The target was a glutathione S-transferase from Chloroflexota, or possibly one domain of it, and the binder was an antibody Fv.

Target sequence: MGEYRPASLAVEGFIHASLPGQVLGVANRFYAGRQDLLLLWIDPQRLRPTIRYELADGDLFPHLYGALNLEAVLAVVSFQPDADGIFRRLPPGA

Starting heavy (VH) and light (VL) chains: VH: EVQLQQSGAELVKAGASVKLSCPASGLTSTGYTMHWVKQRPEQGLEWIGRINMSNGETKFDPKFQGKATITADTSSNTAYLQLSSLTSEDTAVYYCARMLHLRMDYWGQGTTLTVSS VL: DIQMTQSSSSFSVSLGDRVTITCKATEDIEKELAWYQQKPGSAPRLLISGASVLYTGVPSRFSGSGSGKDYTLSITSLQTEDVATYYCQQVEKLPLTFGGGTKLEIK

Structure prediction before any mutation:
């Protein structure tokens, strides 16, 4: 198969992605307390879908207009919040 | 602050068309989708369709294809729902709702449409 | 299409009760489920997204859980302002679909 198609691609028409500096804010806003998240580290030079930086709630976010080709994924790591459900640091080592 | 200030109540004759508006005040962004939802008292909530506010792409529940048209004006951050060939089955409250990250977090107050024969 | 079923259309409840509302999907929706509260004359209010993530400003007595096809909304100590109709919604695929609603009534 070689690609990832999350629900947002079908429903919203694009995949939500974040720059490293945006990850904690997004995680706390939309995914607070989730214990089952995976963080995919992506090489943008290997992406096949069009990347558009679109303004959402005051910041520009990369949106992927198409399936995520897995060749672009450099690492997949567990992404856990602190005990109080707040995400305060990115996992080590992509 | 995001506010969805839907247009006012409409009373329209059967067979006519109507266009409802959903201006999103306080926004400078288009990186979201705007959804339309129909509610009749005994029918609950029905998703009609949505529009991508940045590129105008639409998707519809097949039940509403041919009945509903969704458009947007990016200069005014306004989404529109047009309903054609109105019948009594179209009498309902119509909501717009902003979706971001699969969350419908902001809803308009709803527009009541009454279709008279 | 994915159909969403809320098995009870109404519950008679007392203040302070623990209330559990269930929602069943016809297919695995991978926790892409939202819960809404709606009071007469008002738009739905988002309570929970992603099956379990509490939306900003929603009281902590609300919680959500579930996976696969089966999901629940719980209220641990019912307050007067919690009397409303509650809807689930799947956001896994189009068309988006809602449950039929569960109305809480004070007995």
């Amino acid at each position: 198969m070689g690609e990832y198609r999350p629900a947002s691609l079908a429903v919203e028409g694009f995949i939500h992605a974040s720059l490293p500096g945006q990850v904690l804010g997004v995680a706390n806003r939309f995914y607070a307390g989730r214990q089952d998240l995976l963080l995919l580290w992506i090489d943008p030079q290997r992406l096949r879908p069009t990347i558009r930086y679109e303004l959402a709630d005051g910041d520009l976010f990369p949106h992927l207009y198409g399936a995520l080709n897995l060749e672009a994924v450099l690492a997949v790591v567990s992404f856990q919040p602190d005990a109080d459900g707040i995400f305060r640091r990115l996992p080590p080592g992509a | 602050e995001v506010q969805l200030q839907q247009s006012g109540a409409e009373l329209v004759k059967a067979g006519a068309s109507v266009k409802l508006s959903c201006p999103a005040s306080g926004l400078t962004s288009t990186g979201y989708t705007m959804h339309w939802v129909k509610q009749r008292p005994e029918q609950g909530l029905e998703w009609i369709g949505r529009i991508n506010m940045s590129n105008g792409e639409t998707k519809f529940d097949p039940k509403f294809q041919g009945k509903a048209t969704i458009t947007a004006d990016t200069s005014s951050n306004t989404a529109y729902l047009q309903l054609s060939s109105l019948t009594s089955e179209d009498t309902a409250v119509y909501y717009c709702a902003r979706m971001l990250h699969l969350r419908m977090d902001y809803w308009g107050q709803g527009t009541t449409l009454t279709v008279s024969s | 299409d994915i159909q969403m079923t809320q098995s009870s259309s109404s519950f008679s409840v007392s203040l302070g009760d623990r209330v559990t509302i269930t929602c069943k999907a016809t297919e695995d929706i991978e926790k892409e489920l939202a819960w809404y509260q709606q009071k007469p004359g008002s738009a739905p209010r988002l309570l929970i997204s992603g099956a379990s993530v509490l939306y900003t400003g929603v009281p902590s007595r609300f919680s959500g859980s579930g996976s696969g096809k089966d999901y629940t909304l719980s209220i641990t100590s019912l307050q007067t302002e919690d009397v409303a109709t509650y809807y689930c919604q799947q956001v896994e695929k189009l068309p988006l679909t809602f449950g039929g609603g569960t109305k809480l009534e004070i007995k």

The site combined helical stretches around Val11, Glu12 and Phe30, a strand running through Glu54, Leu55 and Ala56, and loop residues including His16 and Asp57. The heavy chain's CDR-H3 lay at its center, with CDR-H1 beside the strand. Numbering runs sequentially along each chain, not by an antibody scheme, and residues not marked heavy or light belong to the target. Every structure and every effect on binding described here was computed, not measured.

The first variant changed heavy Ser54 to Leu in CDR-H2, where the serine hydrogen-bonded to Glu54 and Tyr65. Predicted affinity stayed about level, and the starting design was retained. Leucine gave up the hydrogen bonds but packed against Glu54, while heavy Thr28 gained backbone hydrogen bonds to Asp57 and Gly58. These changes may have offset one another.

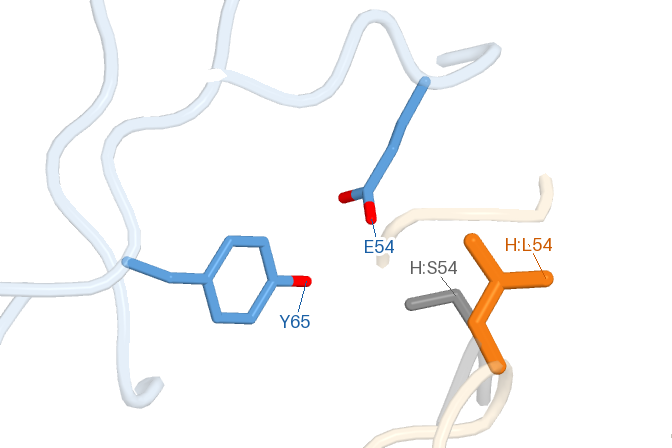
Heavy Ser54 to Leu beside Glu54 and Tyr65, with the old side chain gray, the new one orange and target residues blue. Throughout, dashed lines are the polar contacts of just the one model drawn; a bond that most other predictions lack is treated as absent in the text.

In CDR-H3, heavy Arg98 to Thr was paired with heavy Leu100 to Arg. Arg98 formed a salt bridge with Asp57 but lay near the like charge of Arg29, and Leu100 packed on Phe30 and Ala56. The pair was predicted to be tolerated, without gain, and was not kept. Heavy Thr98 made no lasting contact, while heavy Arg100 took over both the salt bridge and the proximity to Arg29. In effect the charge had moved along the loop, which may explain the even result.

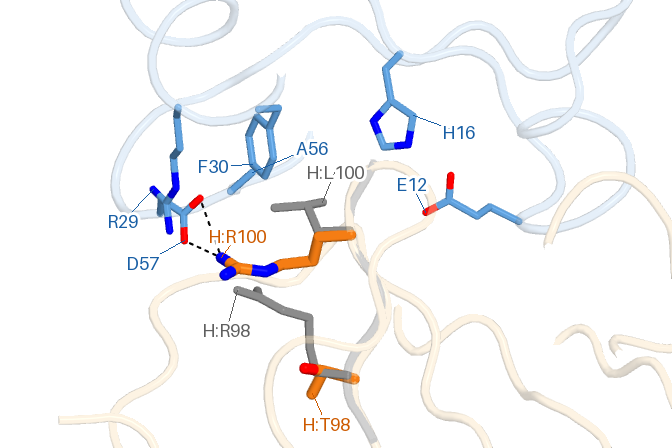
Heavy Arg98 to Thr and Leu100 to Arg, near Arg29, Phe30, Ala56 and Asp57.

Heavy Ser29 to Phe came with heavy His101 to Arg. The serine rested against Leu55, while the histidine hydrogen-bonded to Glu12, His16 and Tyr31 and packed on His16 and Phe30. This variant scored about the same as the start, which stayed in place. Heavy Phe29 found no stable partner. Heavy Arg101 kept the backbone bond to Glu12 and extended its packing to Val26, perhaps compensating for the other hydrogen bonds.

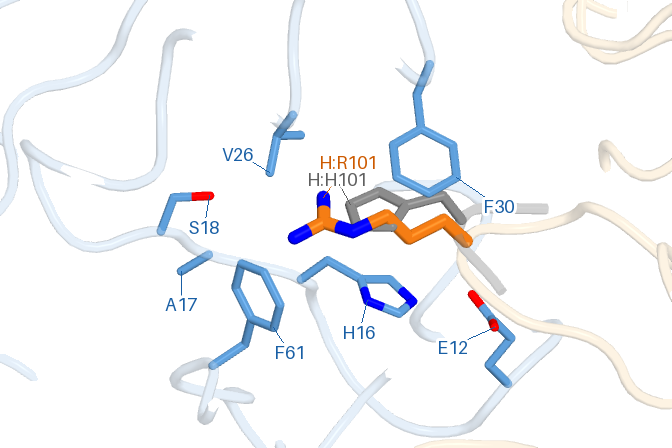
Heavy His101 to Arg among Glu12, His16, Val26 and Phe30.

Heavy Thr33 to Ile and light Leu94 to Glu altered residues that packed on Glu12 and on Ala10 and Val11, respectively. The variant came out far behind in the prediction and was discarded. The complex could not be modelled with confidence, so no new contacts could be read. A carboxylate would plausibly suit the nonpolar Ala10 and Val11 poorly, but either mutation could have been responsible.

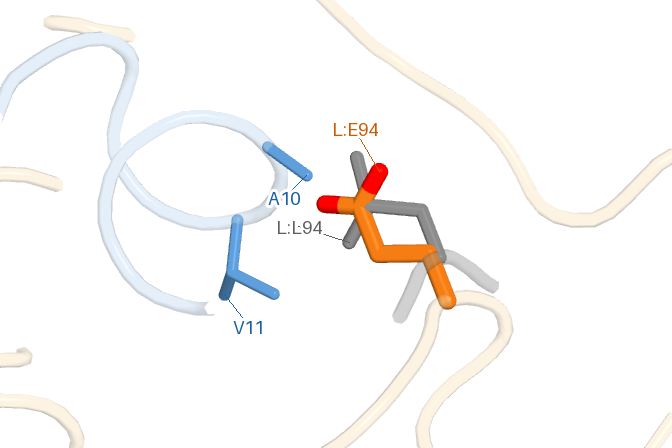
Light Leu94 to Glu, with Ala10 and Val11.

Another variant combined heavy Thr28 to Trp, at a position only grazing Leu55, with heavy Thr33 to Arg, against Glu12. Predicted affinity fell, and the pair was dropped. The tryptophan remained peripheral. The arginine packed on Glu12 and Phe14 and hydrogen-bonded to the Glu12 backbone, without forming a salt bridge. Meanwhile heavy Asn52 lost its bond to Tyr65 and heavy Ser54 its bond to Glu54, suggesting that the added bulk disturbed CDR-H2.

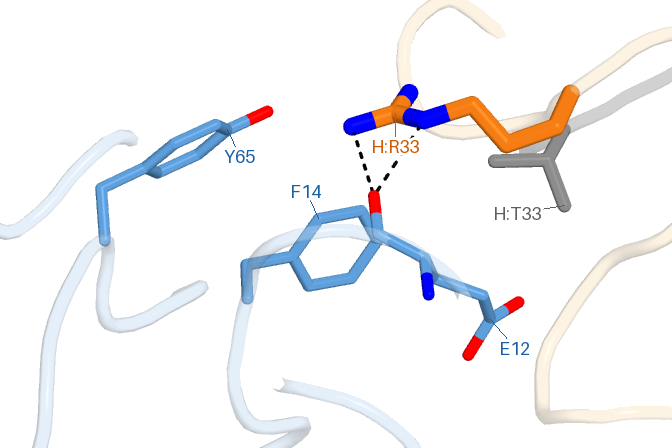
Heavy Thr33 to Arg, with Glu12, Phe14 and Tyr65.

Heavy Thr30 to Phe was tested with heavy Leu102 to Ile. The threonine hardly reached Leu55, whereas the leucine lay across Ala7, Ser8, Val11 and Glu12 and made a backbone hydrogen bond to Glu12. The pair was predicted to impair binding and was set aside. Phenylalanine added no real contact, and isoleucine kept everything except the packing on Ala7. Branching nearer the backbone may have fitted this helical surface less well.

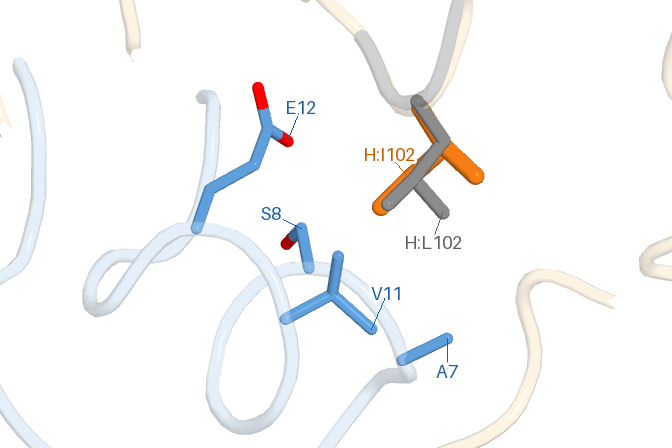
Heavy Leu102 to Ile against Ala7, Ser8, Val11 and Glu12.

Light Lys31 to Phe and light Lys93 to Arg followed. The first lysine, in CDR-L1, formed a salt bridge with Asp36, and the second, in CDR-L3, just brushed Val11. This variant scored above the start and became the best design so far. Neither new side chain made much contact, and the salt bridge was gone. Heavy Thr28 gained hydrogen bonds to the backbone of Asp57 and Gly58, but similar bonds had appeared in the first variant without benefit, so the contacts did not clearly explain the gain.

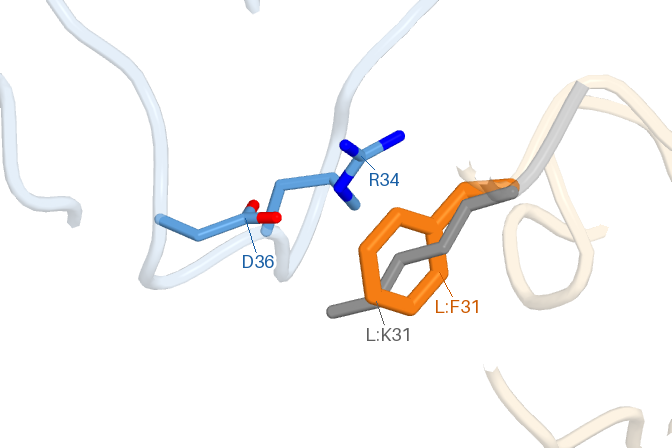
Light Lys31 to Phe near Arg34 and Asp36.

On that background, heavy Leu27 to Met was combined with heavy Arg50 to Tyr. The leucine sat at the fringe of Asp57, and the arginine hydrogen-bonded to the Val11 backbone. The variant came out behind in the prediction and was not adopted. Methionine made no consistent contact, and tyrosine only skimmed Val11, Glu12 and Gly13. Heavy Thr28 also lost its bonds to Asp57 and Gly58, so the cost could have arisen in either loop.

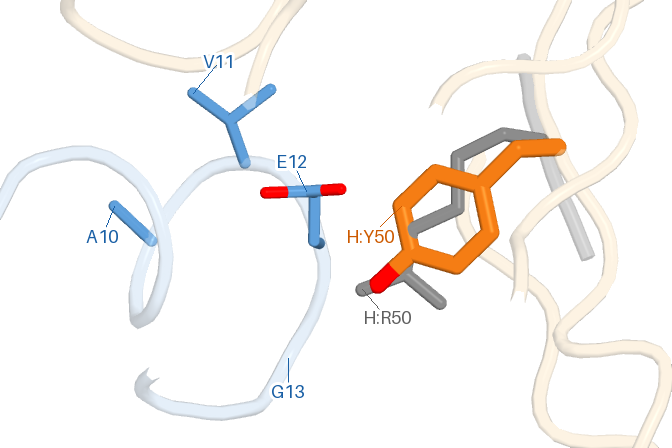
Heavy Arg50 to Tyr beside Val11, Glu12 and Gly13.

Heavy Leu100 to Tyr replaced a side chain that, in the best design so far, packed on His16 and Ala56. Predicted affinity rose, and the mutation was carried forward. Tyrosine kept those contacts, added packing on Phe14, Phe30 and His63, and hydrogen-bonded to His63. Its broad ring and polar tip probably suited this cluster of aromatic residues better than a smaller, purely aliphatic group.

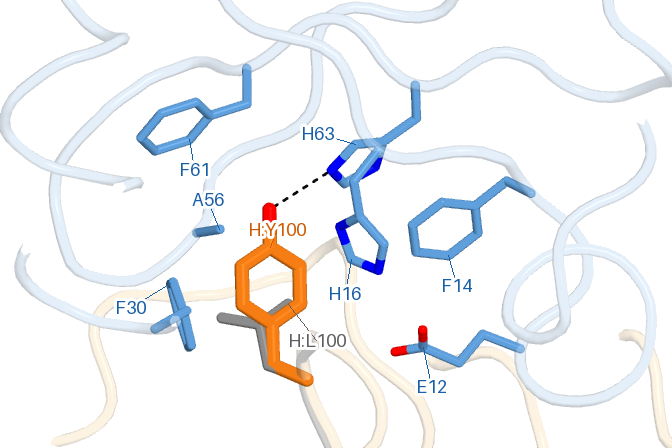
Heavy Leu100 to Tyr among Phe14, His16, Phe30, Ala56 and His63.

Heavy Arg103 to Tyr changed a CDR-H3 residue that packed on Phe30 and hydrogen-bonded to its backbone. The mutation was predicted to be damaging, so arginine stayed. Tyrosine preserved the packing but not the hydrogen bond. The long, flexible arginine was probably better able to lie against the ring while reaching the backbone.

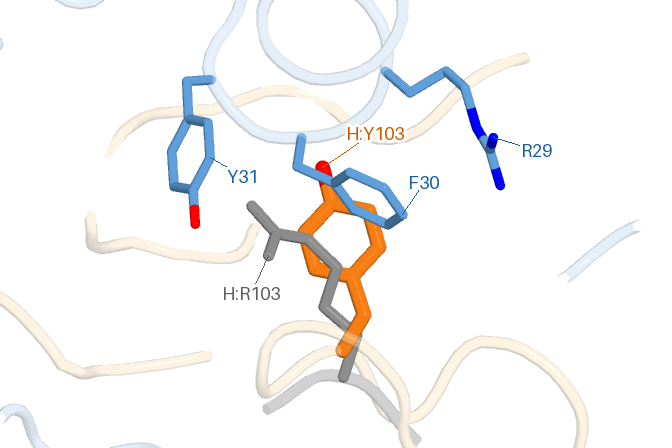
Heavy Arg103 to Tyr, with Arg29, Phe30 and Tyr31.

Heavy Thr28 to Met was introduced with light Glu32 to Gln. The threonine made backbone-to-backbone hydrogen bonds with Asp57 and Gly58, its side chain also bonding to Gly58, and the glutamate packed on Ala7. The pair came out ahead in the prediction, and both mutations joined the best design so far. Methionine retained the backbone pairing, and glutamine still rested on Ala7, now without a charge. Heavy Arg103 drew near the like-charged Arg29. Nothing in these contacts accounted for the improvement.

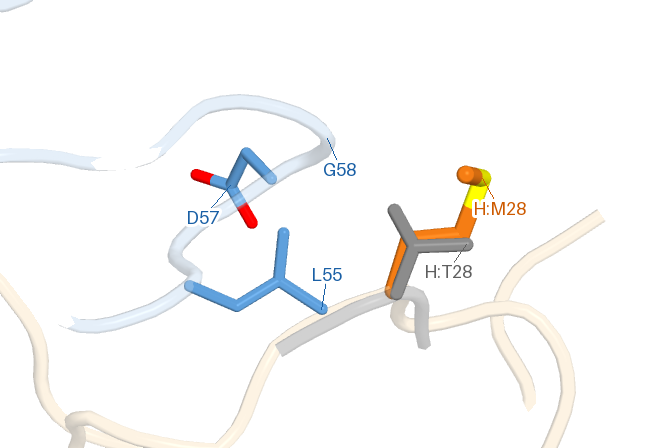
Heavy Thr28 to Met alongside Leu55, Asp57 and Gly58.

Heavy Tyr100 to Arg and heavy Leu102 to Val altered the residues occupying the aromatic cluster and covering the surface from Ala7 to Glu12. Predicted affinity fell sharply, and both were rejected. Arginine formed a salt bridge with Asp57 and packed on Phe30 and Ala56, but left Phe14, His16 and His63. Valine packed only on Ser8, though its backbone bond to Glu12 survived. Heavy Met28 also lost its backbone pairing. The salt bridge apparently could not make up for so much lost contact.

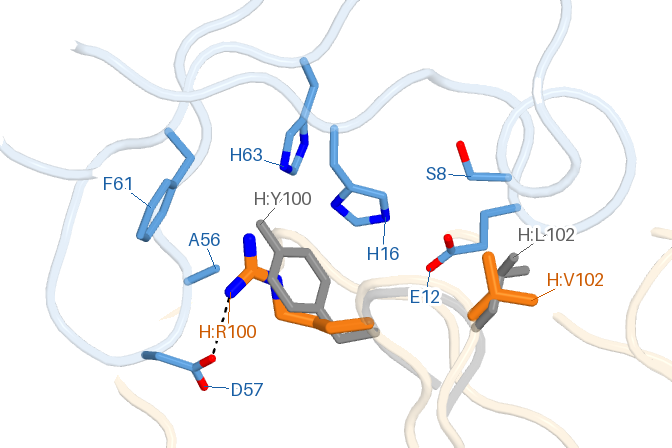
Heavy Tyr100 to Arg and Leu102 to Val, with Ser8, Glu12, His16, Ala56, Asp57 and His63.

Heavy Met28 to Thr and heavy Tyr100 to Leu restored the starting residues beside Asp57 and Gly58 and in the aromatic cluster. The variant scored below the best design so far and was dropped. Threonine held the backbone pairing, but leucine packed only on Ala56. This was consistent with the earlier advantage of tyrosine, although the mutation at heavy position 28 could also have contributed.

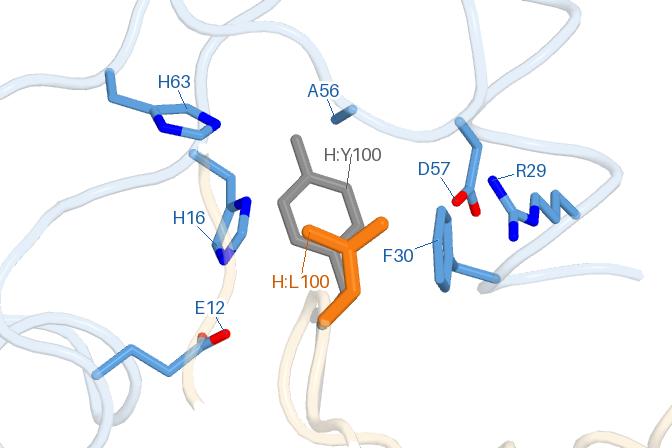
Heavy Tyr100 to Leu, with His16, Phe30, Ala56 and His63.

Light Gly50 to Lys placed a side chain in CDR-L2 where there had been only a glancing contact with Arg34. Predicted affinity was essentially unchanged, and glycine was retained. Lysine packed on Tyr31 and made a backbone hydrogen bond to Arg34, on which light Phe31 now also packed. This edge of the site seemed to offer room but little reward.

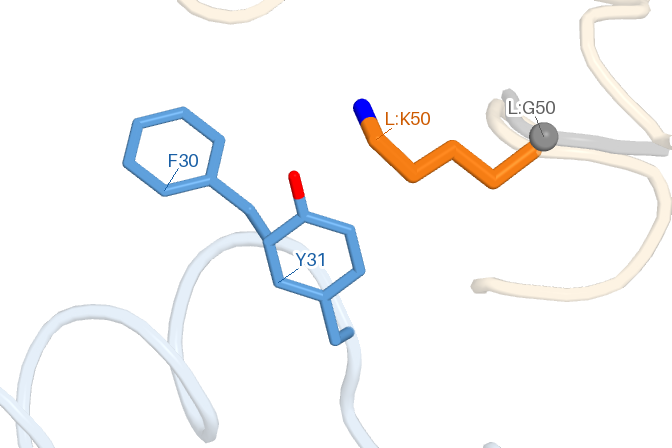
Light Gly50 to Lys near Phe30 and Tyr31.

Heavy Gly31 to Phe was paired with light Glu92 to Lys. The glycine made a backbone-to-backbone hydrogen bond with Leu55, while the glutamate lay at the margin of Ala7 and Val11. The variant was predicted to impair binding severely and went no further. Lysine remained marginal. Phenylalanine packed on Glu54 but lost the bond to Leu55, and heavy Met28 lost its pairing with Asp57 and Gly58. A large side chain may have pushed CDR-H1 out of position, though an effect of the charge reversal could not be excluded.

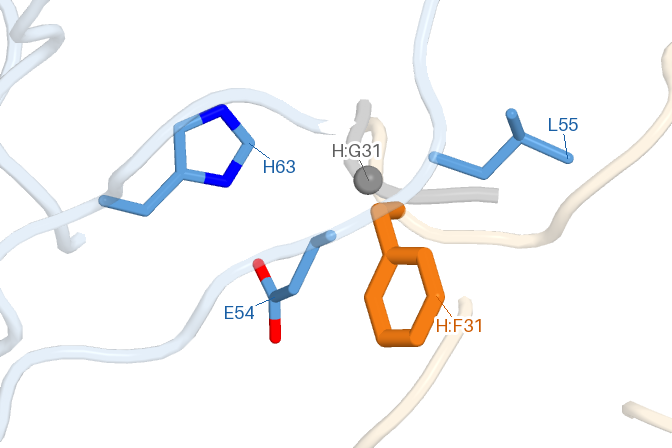
Heavy Gly31 to Phe, with Glu54, Leu55 and His63.

Heavy Met28 to Thr was also tested alone, at the residue whose backbone paired with Asp57 and Gly58. It came out behind in the prediction, so methionine remained. Threonine kept the pairing and even added a hydrogen bond to Gly58. The comparison isolated a preference for methionine on this background, but the contacts gave no reason for it.

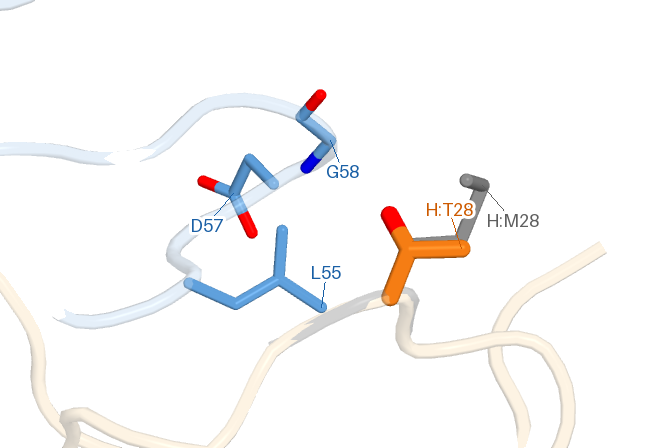
Heavy Met28 to Thr beside Leu55, Asp57 and Gly58.

Heavy Ser54 to Trp and light Leu94 to Trp replaced residues that hydrogen-bonded to Glu54 and packed on Val11, respectively. The variant scored far below the best design so far and was discarded. Heavy Trp54 packed on Arg52 and Tyr65, light Trp94 made only faint contact with Ala10 and Val11, and heavy Met28 lost its backbone pairing. One or both rings may have been too bulky for the antibody to sit as before.

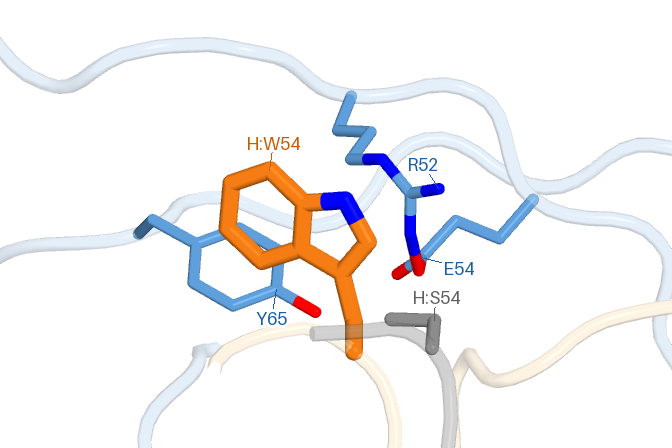
Heavy Ser54 to Trp, with Arg52, Glu54 and Tyr65.

The best design overall carried heavy Thr28 to Met and Leu100 to Tyr, with light Lys31 to Phe, Glu32 to Gln and Lys93 to Arg. It came out far ahead of the start in the prediction, with a confidently modelled interface.

Final sequences: VH: EVQLQQSGAELVKAGASVKLSCPASGLMSTGYTMHWVKQRPEQGLEWIGRINMSNGETKFDPKFQGKATITADTSSNTAYLQLSSLTSEDTAVYYCARMYHLRMDYWGQGTTLTVSS VL: DIQMTQSSSSFSVSLGDRVTITCKATEDIEFQLAWYQQKPGSAPRLLISGASVLYTGVPSRFSGSGSGKDYTLSITSLQTEDVATYYCQQVERLPLTFGGGTKLEIK

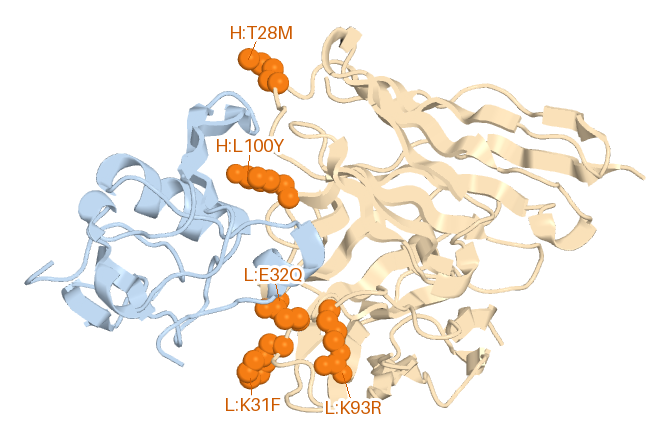
The whole final complex, with the target pale blue, the binder pale orange and side chains that differ from the start as orange spheres.

For this target, the predictions favored an interface centered on CDR-H3. Heavy position 100 did best with tyrosine, packing among Phe14, His16, Phe30 and His63 and hydrogen-bonding to His63. Heavy 103 preferred arginine to tyrosine against Phe30, while heavy 101 appeared to accept histidine or arginine. The best design also kept a positive charge near Asp57, nonpolar heavy Met99, heavy Leu102 and light Leu94 around Val11, and heavy Arg50 reaching the Val11 backbone. CDR-H1 supplied a second anchor through backbone hydrogen bonds to Leu55, Asp57 and Gly58, with methionine favored over threonine at heavy 28.

The predictions argued against isoleucine or valine at heavy 102, a bulky residue at heavy 31, larger side chains at heavy 33, and glutamate or tryptophan at light 94. Those warnings all came from paired mutations and remained tentative for any single position. Overall, the models favored filling the aromatic cluster while preserving the close fit around Val11 and the backbone pairing of CDR-H1.